# Fitting a helical minibinder to a Kribbella DUF2188 protein

A tryptophan, set in a helix between a histidine and a tyrosine, was the most distinctive residue of this site. The target was a DUF2188 domain-containing protein from Kribbella, and the binder was an 85-residue minibinder. Nothing was measured in the lab: the structures were modelled, and each effect was judged from the computed interface.

Target sequence: MDDVETYYDDGEWKCRWVNGREPFASGTDMSRLIAQGATVAHWYAVDHIIRDADGAIIERNSYRNAGDCSEPLLDSHRKSATPRRASA

Starting binder: SEEEERKLIARLLGALVDFFESEEDYEKKKPYFRNLIQRAEENGIKGKLKEELRRMIRFFADNSDVYIEEFDEDFKEMIKIVLEQ

Computed backbone of the complex, before any changes:
């Protein structure tokens, strides 16, 4: 199964499967496209790759350990620590 | 096909995220979300959609009573129909 990525392209934030040709979601709000990508990745139990506007991977979240009854997506986001993404 | 099913599921999950995290967009998303649920039922995936809706609704009920009070009555009715099926 392909992982999901949230990325910036053609002036918009988008989600696709890594080997897919077409995005399945797009919009102007990065946070919403991250949430949409995480939801899909959680549903399919794959990794969610988040890229910044320059294309660099800034975060990778794995849902692969949800093989039995997956936790609700919103619940898994409720308790996650905020990663540091500021450049020094 | 399997690819078409994945695209439909991804769009439905995206609409659910917009519904639960949107402050003012759920009124504009309501007809779109209803149409997606109807198409999911026509393609035989309503069981998976129903399970995910139940998980999301349970999470909101446990953690954010205020957001539930702002739901439109028609949108609440659509959720009830999906959960009853």

That tryptophan was the target's Trp43. In the starting model, the binder's first helix lay along the target's Arg32, Ala35, Gln36, Thr39, Val40, Trp43 and Tyr44, and reached Trp17, Glu22 and Phe24 alongside. Every swap was made in the binder, and each variant was built on and compared with the running best.

## 1. p.Arg11Leu

Arg11, in the binder's first helix, only grazed the target's Phe24. Leucine left computed binding about level, and the starting design stayed the running best. Leu11 found no lasting partner, the binder shifted, and its Phe60 lost the target's Leu74. The arginine had apparently contributed little in this arrangement.

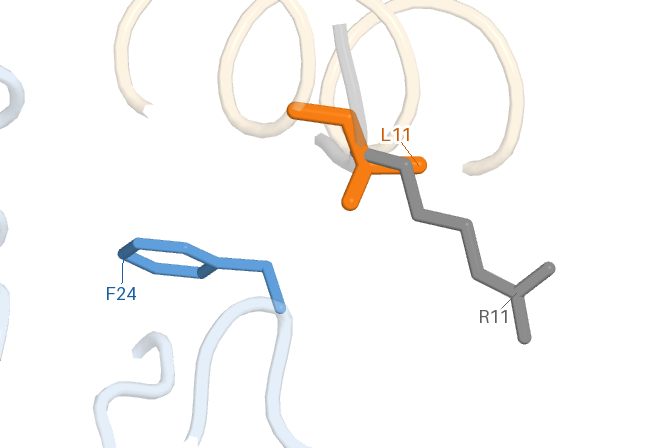
The p.Arg11Leu swap near target Phe24, with the old binder overlaid on the new model, the old side chain in gray, the new one in orange and target residues in blue. Throughout, dashed lines are the polar contacts of just the one model drawn; some don't hold up in repeat predictions, and the text doesn't count them.

## 2. p.Gly14Gln

Gly14, one turn along, made only faint contact with the target's Gln36. With glutamine there, the modelled interaction got weaker, and the swap was dropped. The variant could not be placed reliably on the target. The two helices probably ran too close here to admit a long side chain.

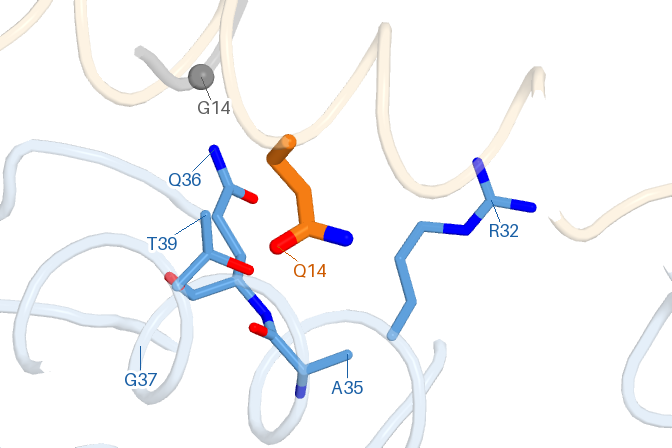
The p.Gly14Gln swap with target Arg32, Ala35, Gln36, Gly37 and Thr39.

## 3. p.Arg55Ile

Arg55, in the binder's third helix, had no consistent partner on the target. The isoleucine variant was a poorer predicted binder and was set aside. Its position on the target was uncertain, and the contacts did not explain the loss.

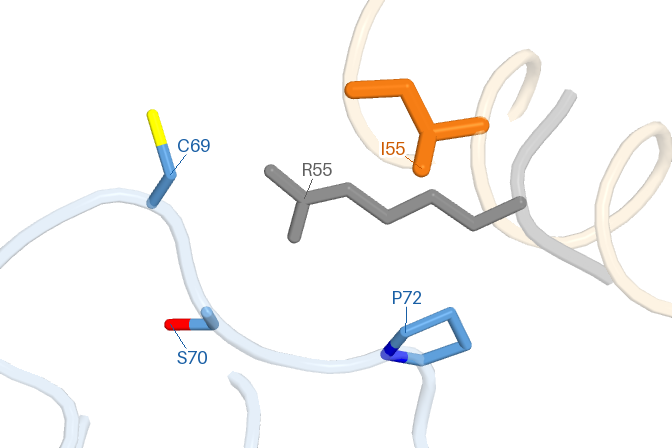
The p.Arg55Ile variant overlaid on the earlier complex, with target Cys69, Ser70 and Pro72.

## 4. p.Asp18Asn

Asp18, in the binder's first helix, formed a salt bridge with the target's Arg32 and a hydrogen bond with its Gln36. Computed binding went down with asparagine, so aspartate stayed. No dependable arrangement of the complex emerged. Asparagine keeps nearly the same shape without the charge, which suggested that the pairing with Arg32 mattered.

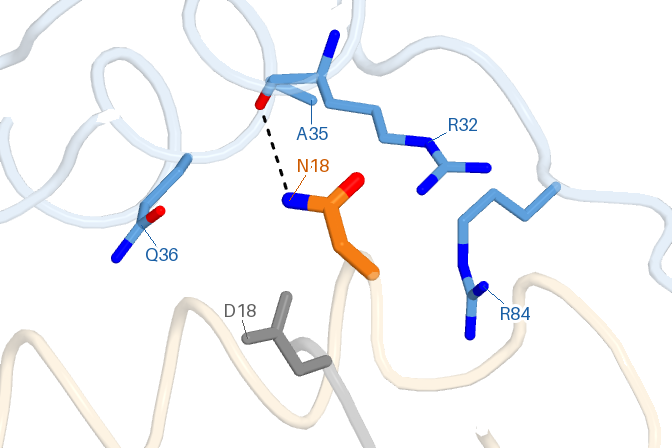
The p.Asp18Asn swap with target Arg32, Ala35, Gln36 and Arg84.

## 5. p.Ile9Phe

The binder's Ile9 brushed the target's Trp43 and Tyr44. Phenylalanine was expected to reduce affinity and was not kept. The model gave no trustworthy placement. An extra ring can look attractive beside two aromatics, but this one may have been too bulky for the space.

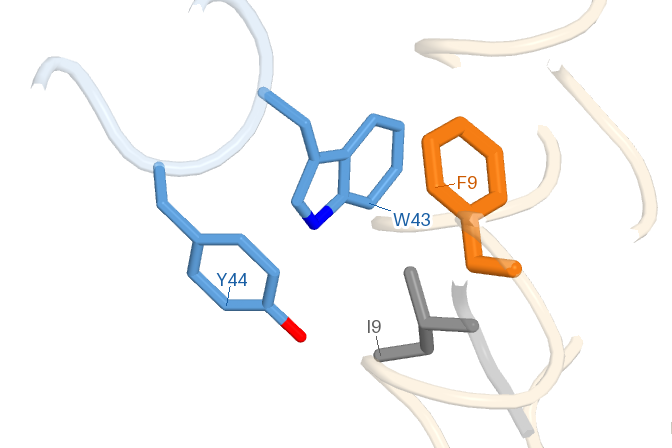
The p.Ile9Phe variant overlaid on the earlier complex, with target Trp43 and Tyr44.

## 6. p.Gly14Ala

This variant returned to the binder's Gly14 and its slight contact with the target's Gln36. With alanine the modelled interaction got stronger, and this became the running best.

The new methyl group rested against the target's Phe24 and Gln36. As the binder resettled, its Arg11 formed a salt bridge with the target's Glu22, and its Asp18 packed against Gln36. Alanine probably filled a gap too small for glutamine, and it also favors a helix more than glycine does.

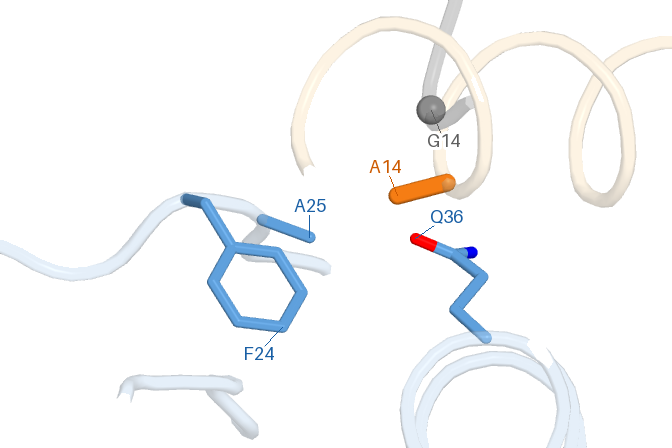
The p.Gly14Ala swap with target Phe24, Ala25 and Gln36.

## 7. p.Glu21Thr/p.Met56Trp

Glu21, at the end of the binder's first helix, had a backbone hydrogen bond to the target's Arg32, while Met56 in the third helix lay against the target's Trp43. The pair made little difference to predicted affinity and was not carried forward.

Thr21 kept the backbone bond and added another hydrogen bond to Arg32, and Trp56 met the target's Leu74. The binder moved, bringing its Ile9 and Lys48 onto Trp43 and the backbone of its Ala14 into a bond with the target's Gln36. However, it gave up contacts with the target's Trp17, Glu22 and Phe24, so gains and losses may have cancelled.

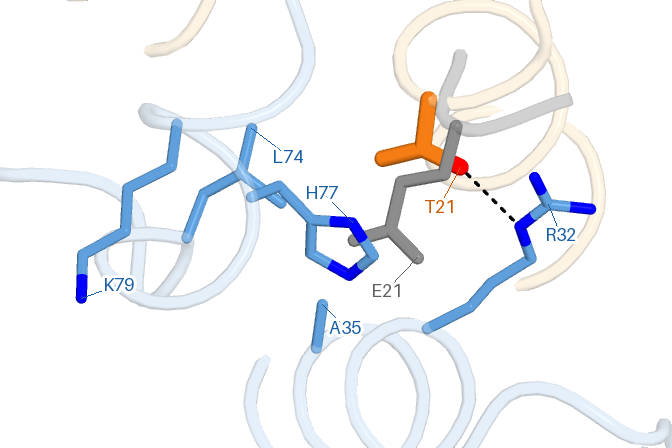
The p.Glu21Thr swap with target Arg32, Ala35, Leu74, His77 and Lys79.

## 8. p.Arg6Tyr

Arg6, early in the binder's first helix, lay against the target's Met1, Trp17 and Tyr44. The tyrosine variant was less likely to bind, by the model, and arginine was retained. Tyr6 reached Met1 and Tyr44 but missed Trp17, and the binder's Ala10 slipped off the target's Val40. A flexible, charged side chain seemed to fit among these rings better than another rigid ring did.

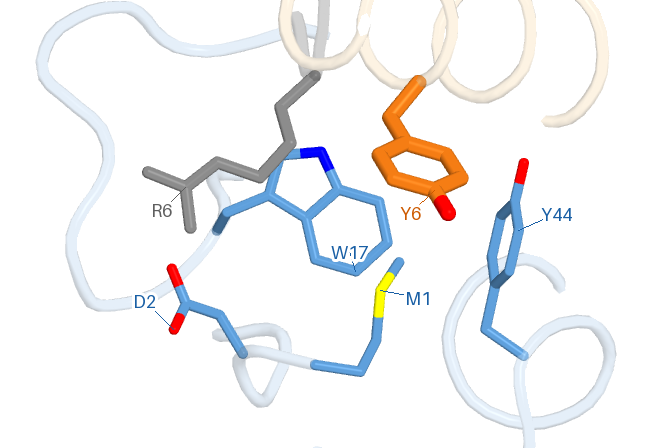
The p.Arg6Tyr swap with target Met1, Asp2, Trp17 and Tyr44.

## 9. p.Ser22His/p.Glu23Val

In the loop after the binder's first helix, Ser22 just reached the target's Arg32, and Glu23 had no regular partner. Computed binding was essentially unchanged, and the running best stood. His22 leaned on Arg32, Val23 stayed unengaged, and a shift let the binder's Asp25 form a salt bridge with Arg32. These extra contacts at the rim evidently added little.

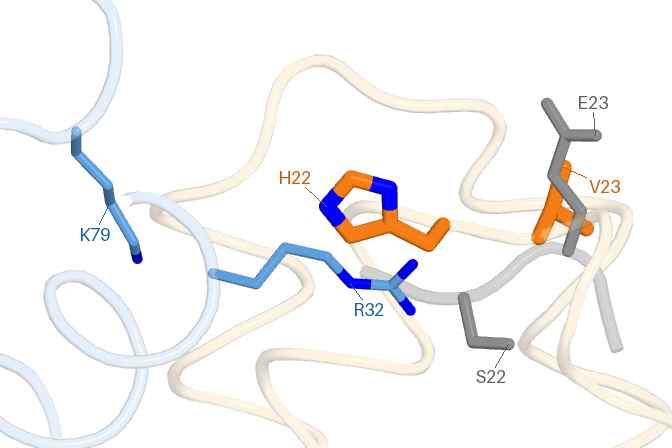
The p.Ser22His/p.Glu23Val swaps with target Arg32 and Lys79.

## 10. p.Glu21Leu

The binder's Glu21, with its backbone bond to the target's Arg32, was now changed alone. The leucine variant was about as good a predicted binder and was not adopted. Leu21 packed against Arg32, but the binder shifted and its Asp18 lost both the hydrogen bond and the packing with the target's Gln36. One contact seemed to have been gained at the cost of others.

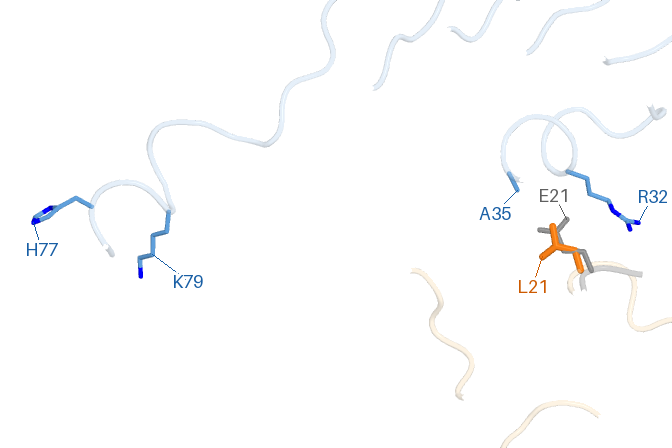
The p.Glu21Leu swap with target Arg32, Ala35, His77 and Lys79.

## 11. p.Ala10Ser/p.Val17Gln

Both positions lay on the contact face of the binder's first helix. Ala10 touched the target's Trp17, Phe24 and Val40, and Val17 touched its Ala35, Gln36 and Thr39. Together the swaps were expected to enhance affinity, and the variant became the running best.

Ser10 hydrogen-bonded to Trp17 and still touched Phe24, though no longer Val40. Gln17 kept the valine's partners and added a hydrogen bond to Thr39, which the binder's Phe60 now also reached. Satisfying polar groups within a largely nonpolar patch probably helped, but neither swap was tested alone.

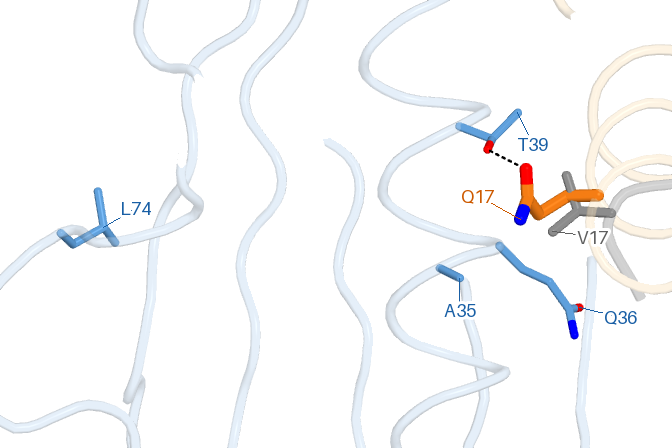
The p.Val17Gln swap with target Ala35, Gln36, Thr39 and Leu74.

## 12. p.Ser10Gln

The binder's Ser10 held its hydrogen bond to the target's Trp17 and sat against Phe24. With glutamine, computed binding fell sharply, and serine stayed. The model no longer settled on a convincing complex. Alanine and serine had both fitted here, so the likely problem was length: glutamine can form hydrogen bonds too, but needs much more room.

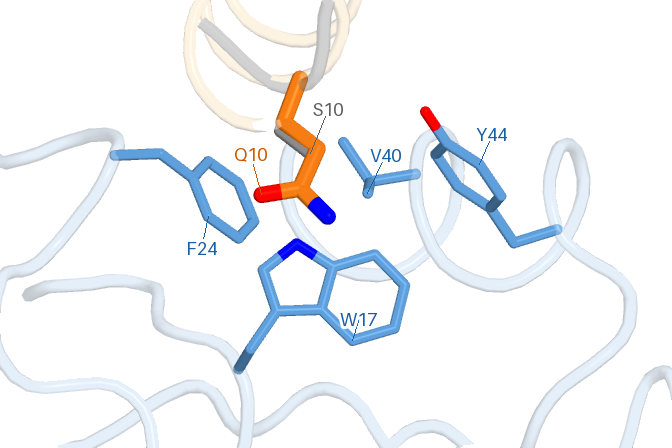
The p.Ser10Gln variant overlaid on the earlier complex, with target Trp17, Phe24, Val40 and Tyr44.

## 13. p.Ile9Leu/p.Glu52Asp

The binder's Ile9 by now packed against the target's Tyr44, while Glu52 in the third helix skimmed the target's Trp43. The modelled interaction got weaker, and both swaps were discarded. The binder shifted, Leu9 kept only a glancing contact with Tyr44, and Asp52 remained marginal at Trp43. Isoleucine's branching may have suited this spot, although the change at 52 could also have contributed.

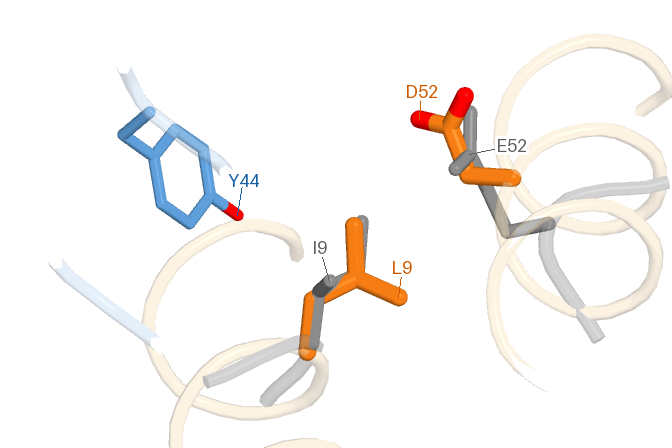
The p.Ile9Leu/p.Glu52Asp swaps with target Tyr44, the old binder overlaid on the new model.

## 14. p.Lys7Leu/p.Phe20Ile/p.Asn63Glu

Neither Lys7 nor Phe20, in the binder's first helix, had a stable contact in the running best, and Asn63 in the third helix rested on the target's His42. The triple variant was a far better predicted binder and took over as the running best.

Leu7 packed against the target's Glu22 and Phe24, Ile20 met Arg85 in the target's C-terminal tail, and Glu63 only brushed the target's His42 and Leu73. In the shifted complex, the binder's Arg6 paired with the target's Asp2, Ser10 reached Val40, and Arg11 bonded to the backbone of Pro23. The binder's Gln17 lost its contact with Gln36 and its hydrogen bond to Thr39. New packing at both ends of the helix plausibly drove the gain, but no single swap could be credited.

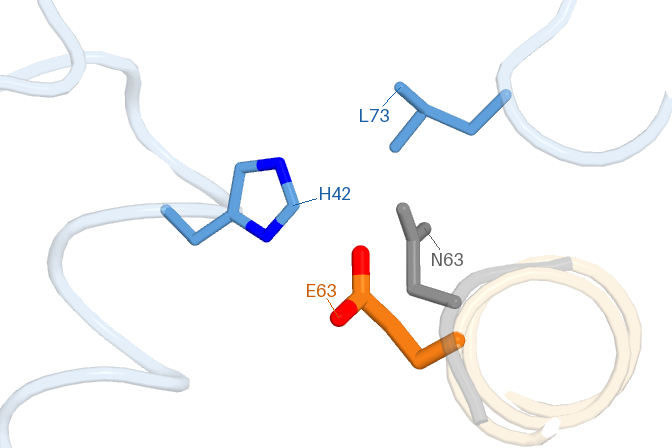
The p.Asn63Glu swap with target His42 and Leu73, the old binder overlaid on the new model.

## 15. p.Arg11Asp/p.Asp18Glu

The binder's Arg11 now had a salt bridge to the target's Glu22, a hydrogen bond to the Pro23 backbone and packing against Phe24. Its Asp18 still held the target's Arg32 and Gln36. This variant was much less likely to bind, by the model, and was abandoned.

It had no reliable position on the target. Aspartate at 11 would have faced a like charge in Glu22, and the longer glutamate at 18 may have overshot its partners. Either or both could have been responsible.

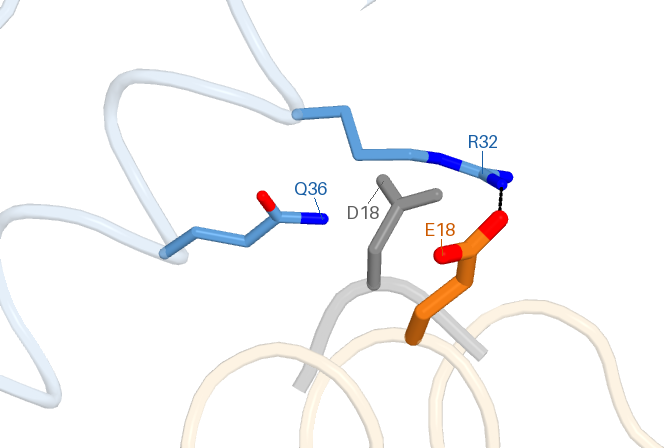
The p.Asp18Glu swap with target Arg32 and Gln36.

## 16. p.Glu21Met

In the running best, the binder's Glu21 formed a salt bridge with the target's Arg85. Computed binding went up with methionine, and the swap was kept.

Met21 lay against the target's Ala81 and Pro83. The binder's Ile20 and Phe71 also gained contact with Pro83, and the backbone at its Ser22 bonded to Arg85, although Ser10 lost the target's Val40. A nonpolar cluster around the proline seemed to outweigh the lost salt bridge. Leucine had made no difference here earlier, but position 21 had then engaged Arg32 rather than the tail, so the benefit may have depended on the intervening swaps.

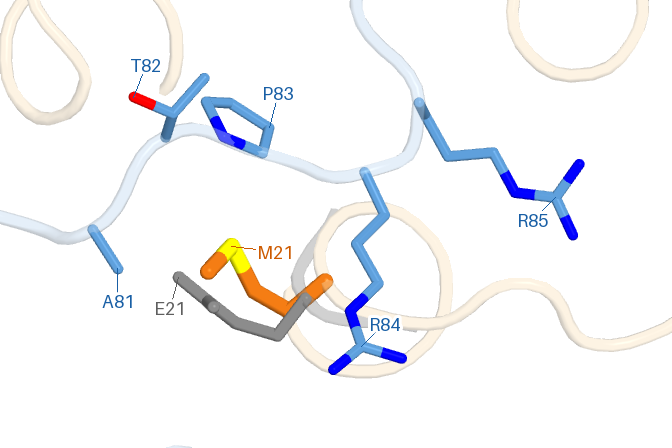
The p.Glu21Met swap with target Ala81, Thr82, Pro83, Arg84 and Arg85.

## What this target wants from a binder

The last variant was the best overall, a far better predicted binder than the start, with a confidently modelled interface. It carried p.Lys7Leu/p.Ala10Ser/p.Gly14Ala/p.Val17Gln/p.Phe20Ile/p.Glu21Met/p.Asn63Glu.

Final binder: SEEEERLLISRLLAALQDFIMSEEDYEKKKPYFRNLIQRAEENGIKGKLKEELRRMIRFFADESDVYIEEFDEDFKEMIKIVLEQ

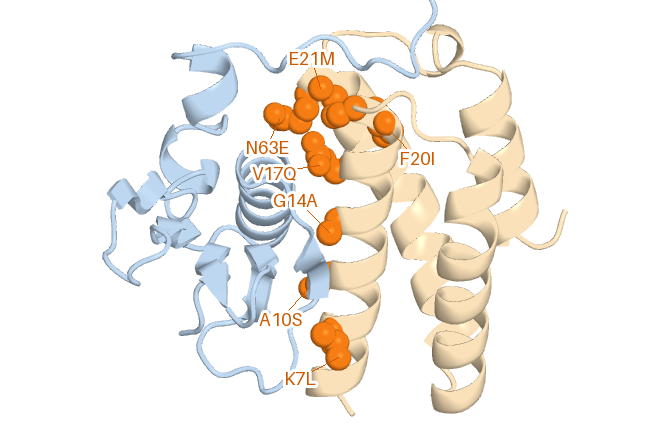
The whole final complex, with the target in pale blue, the binder in pale orange and the side chains that differ from the start as orange spheres.

The predictions favored a close-fitting first helix with small side chains at its center: serine at binder position 10, bonded to the target's Trp17, and alanine at 14, against Phe24 and Gln36. Around them, the binder's Leu7 covered Phe24, Leu13 met Thr39, Val40 and Trp43, and Gln17 lay on Ala35 and Thr39. From the third helix, the binder's Arg55, Met56 and Phe59 also enclosed Trp43.

Complementary charges flanked this core, with the binder's Arg6, Arg11 and Asp18 paired to the target's Asp2, Glu22 and Arg32, respectively. At the target's tail, the models favored nonpolar residues around Pro83 (binder Ile20, Met21 and Phe71) and acids near Arg85 (binder Asp72 and Asp74). Such a terminal loop may be mobile, so those contacts deserve some caution.

The predictions argued against long side chains at binder positions 10 and 14, aromatic rings at 6 and 9, isoleucine at 55 and loss of the charge at 18. With less certainty, since these came in paired swaps, they also disfavored leucine at 9, an acid at 11 and a longer acid at 18.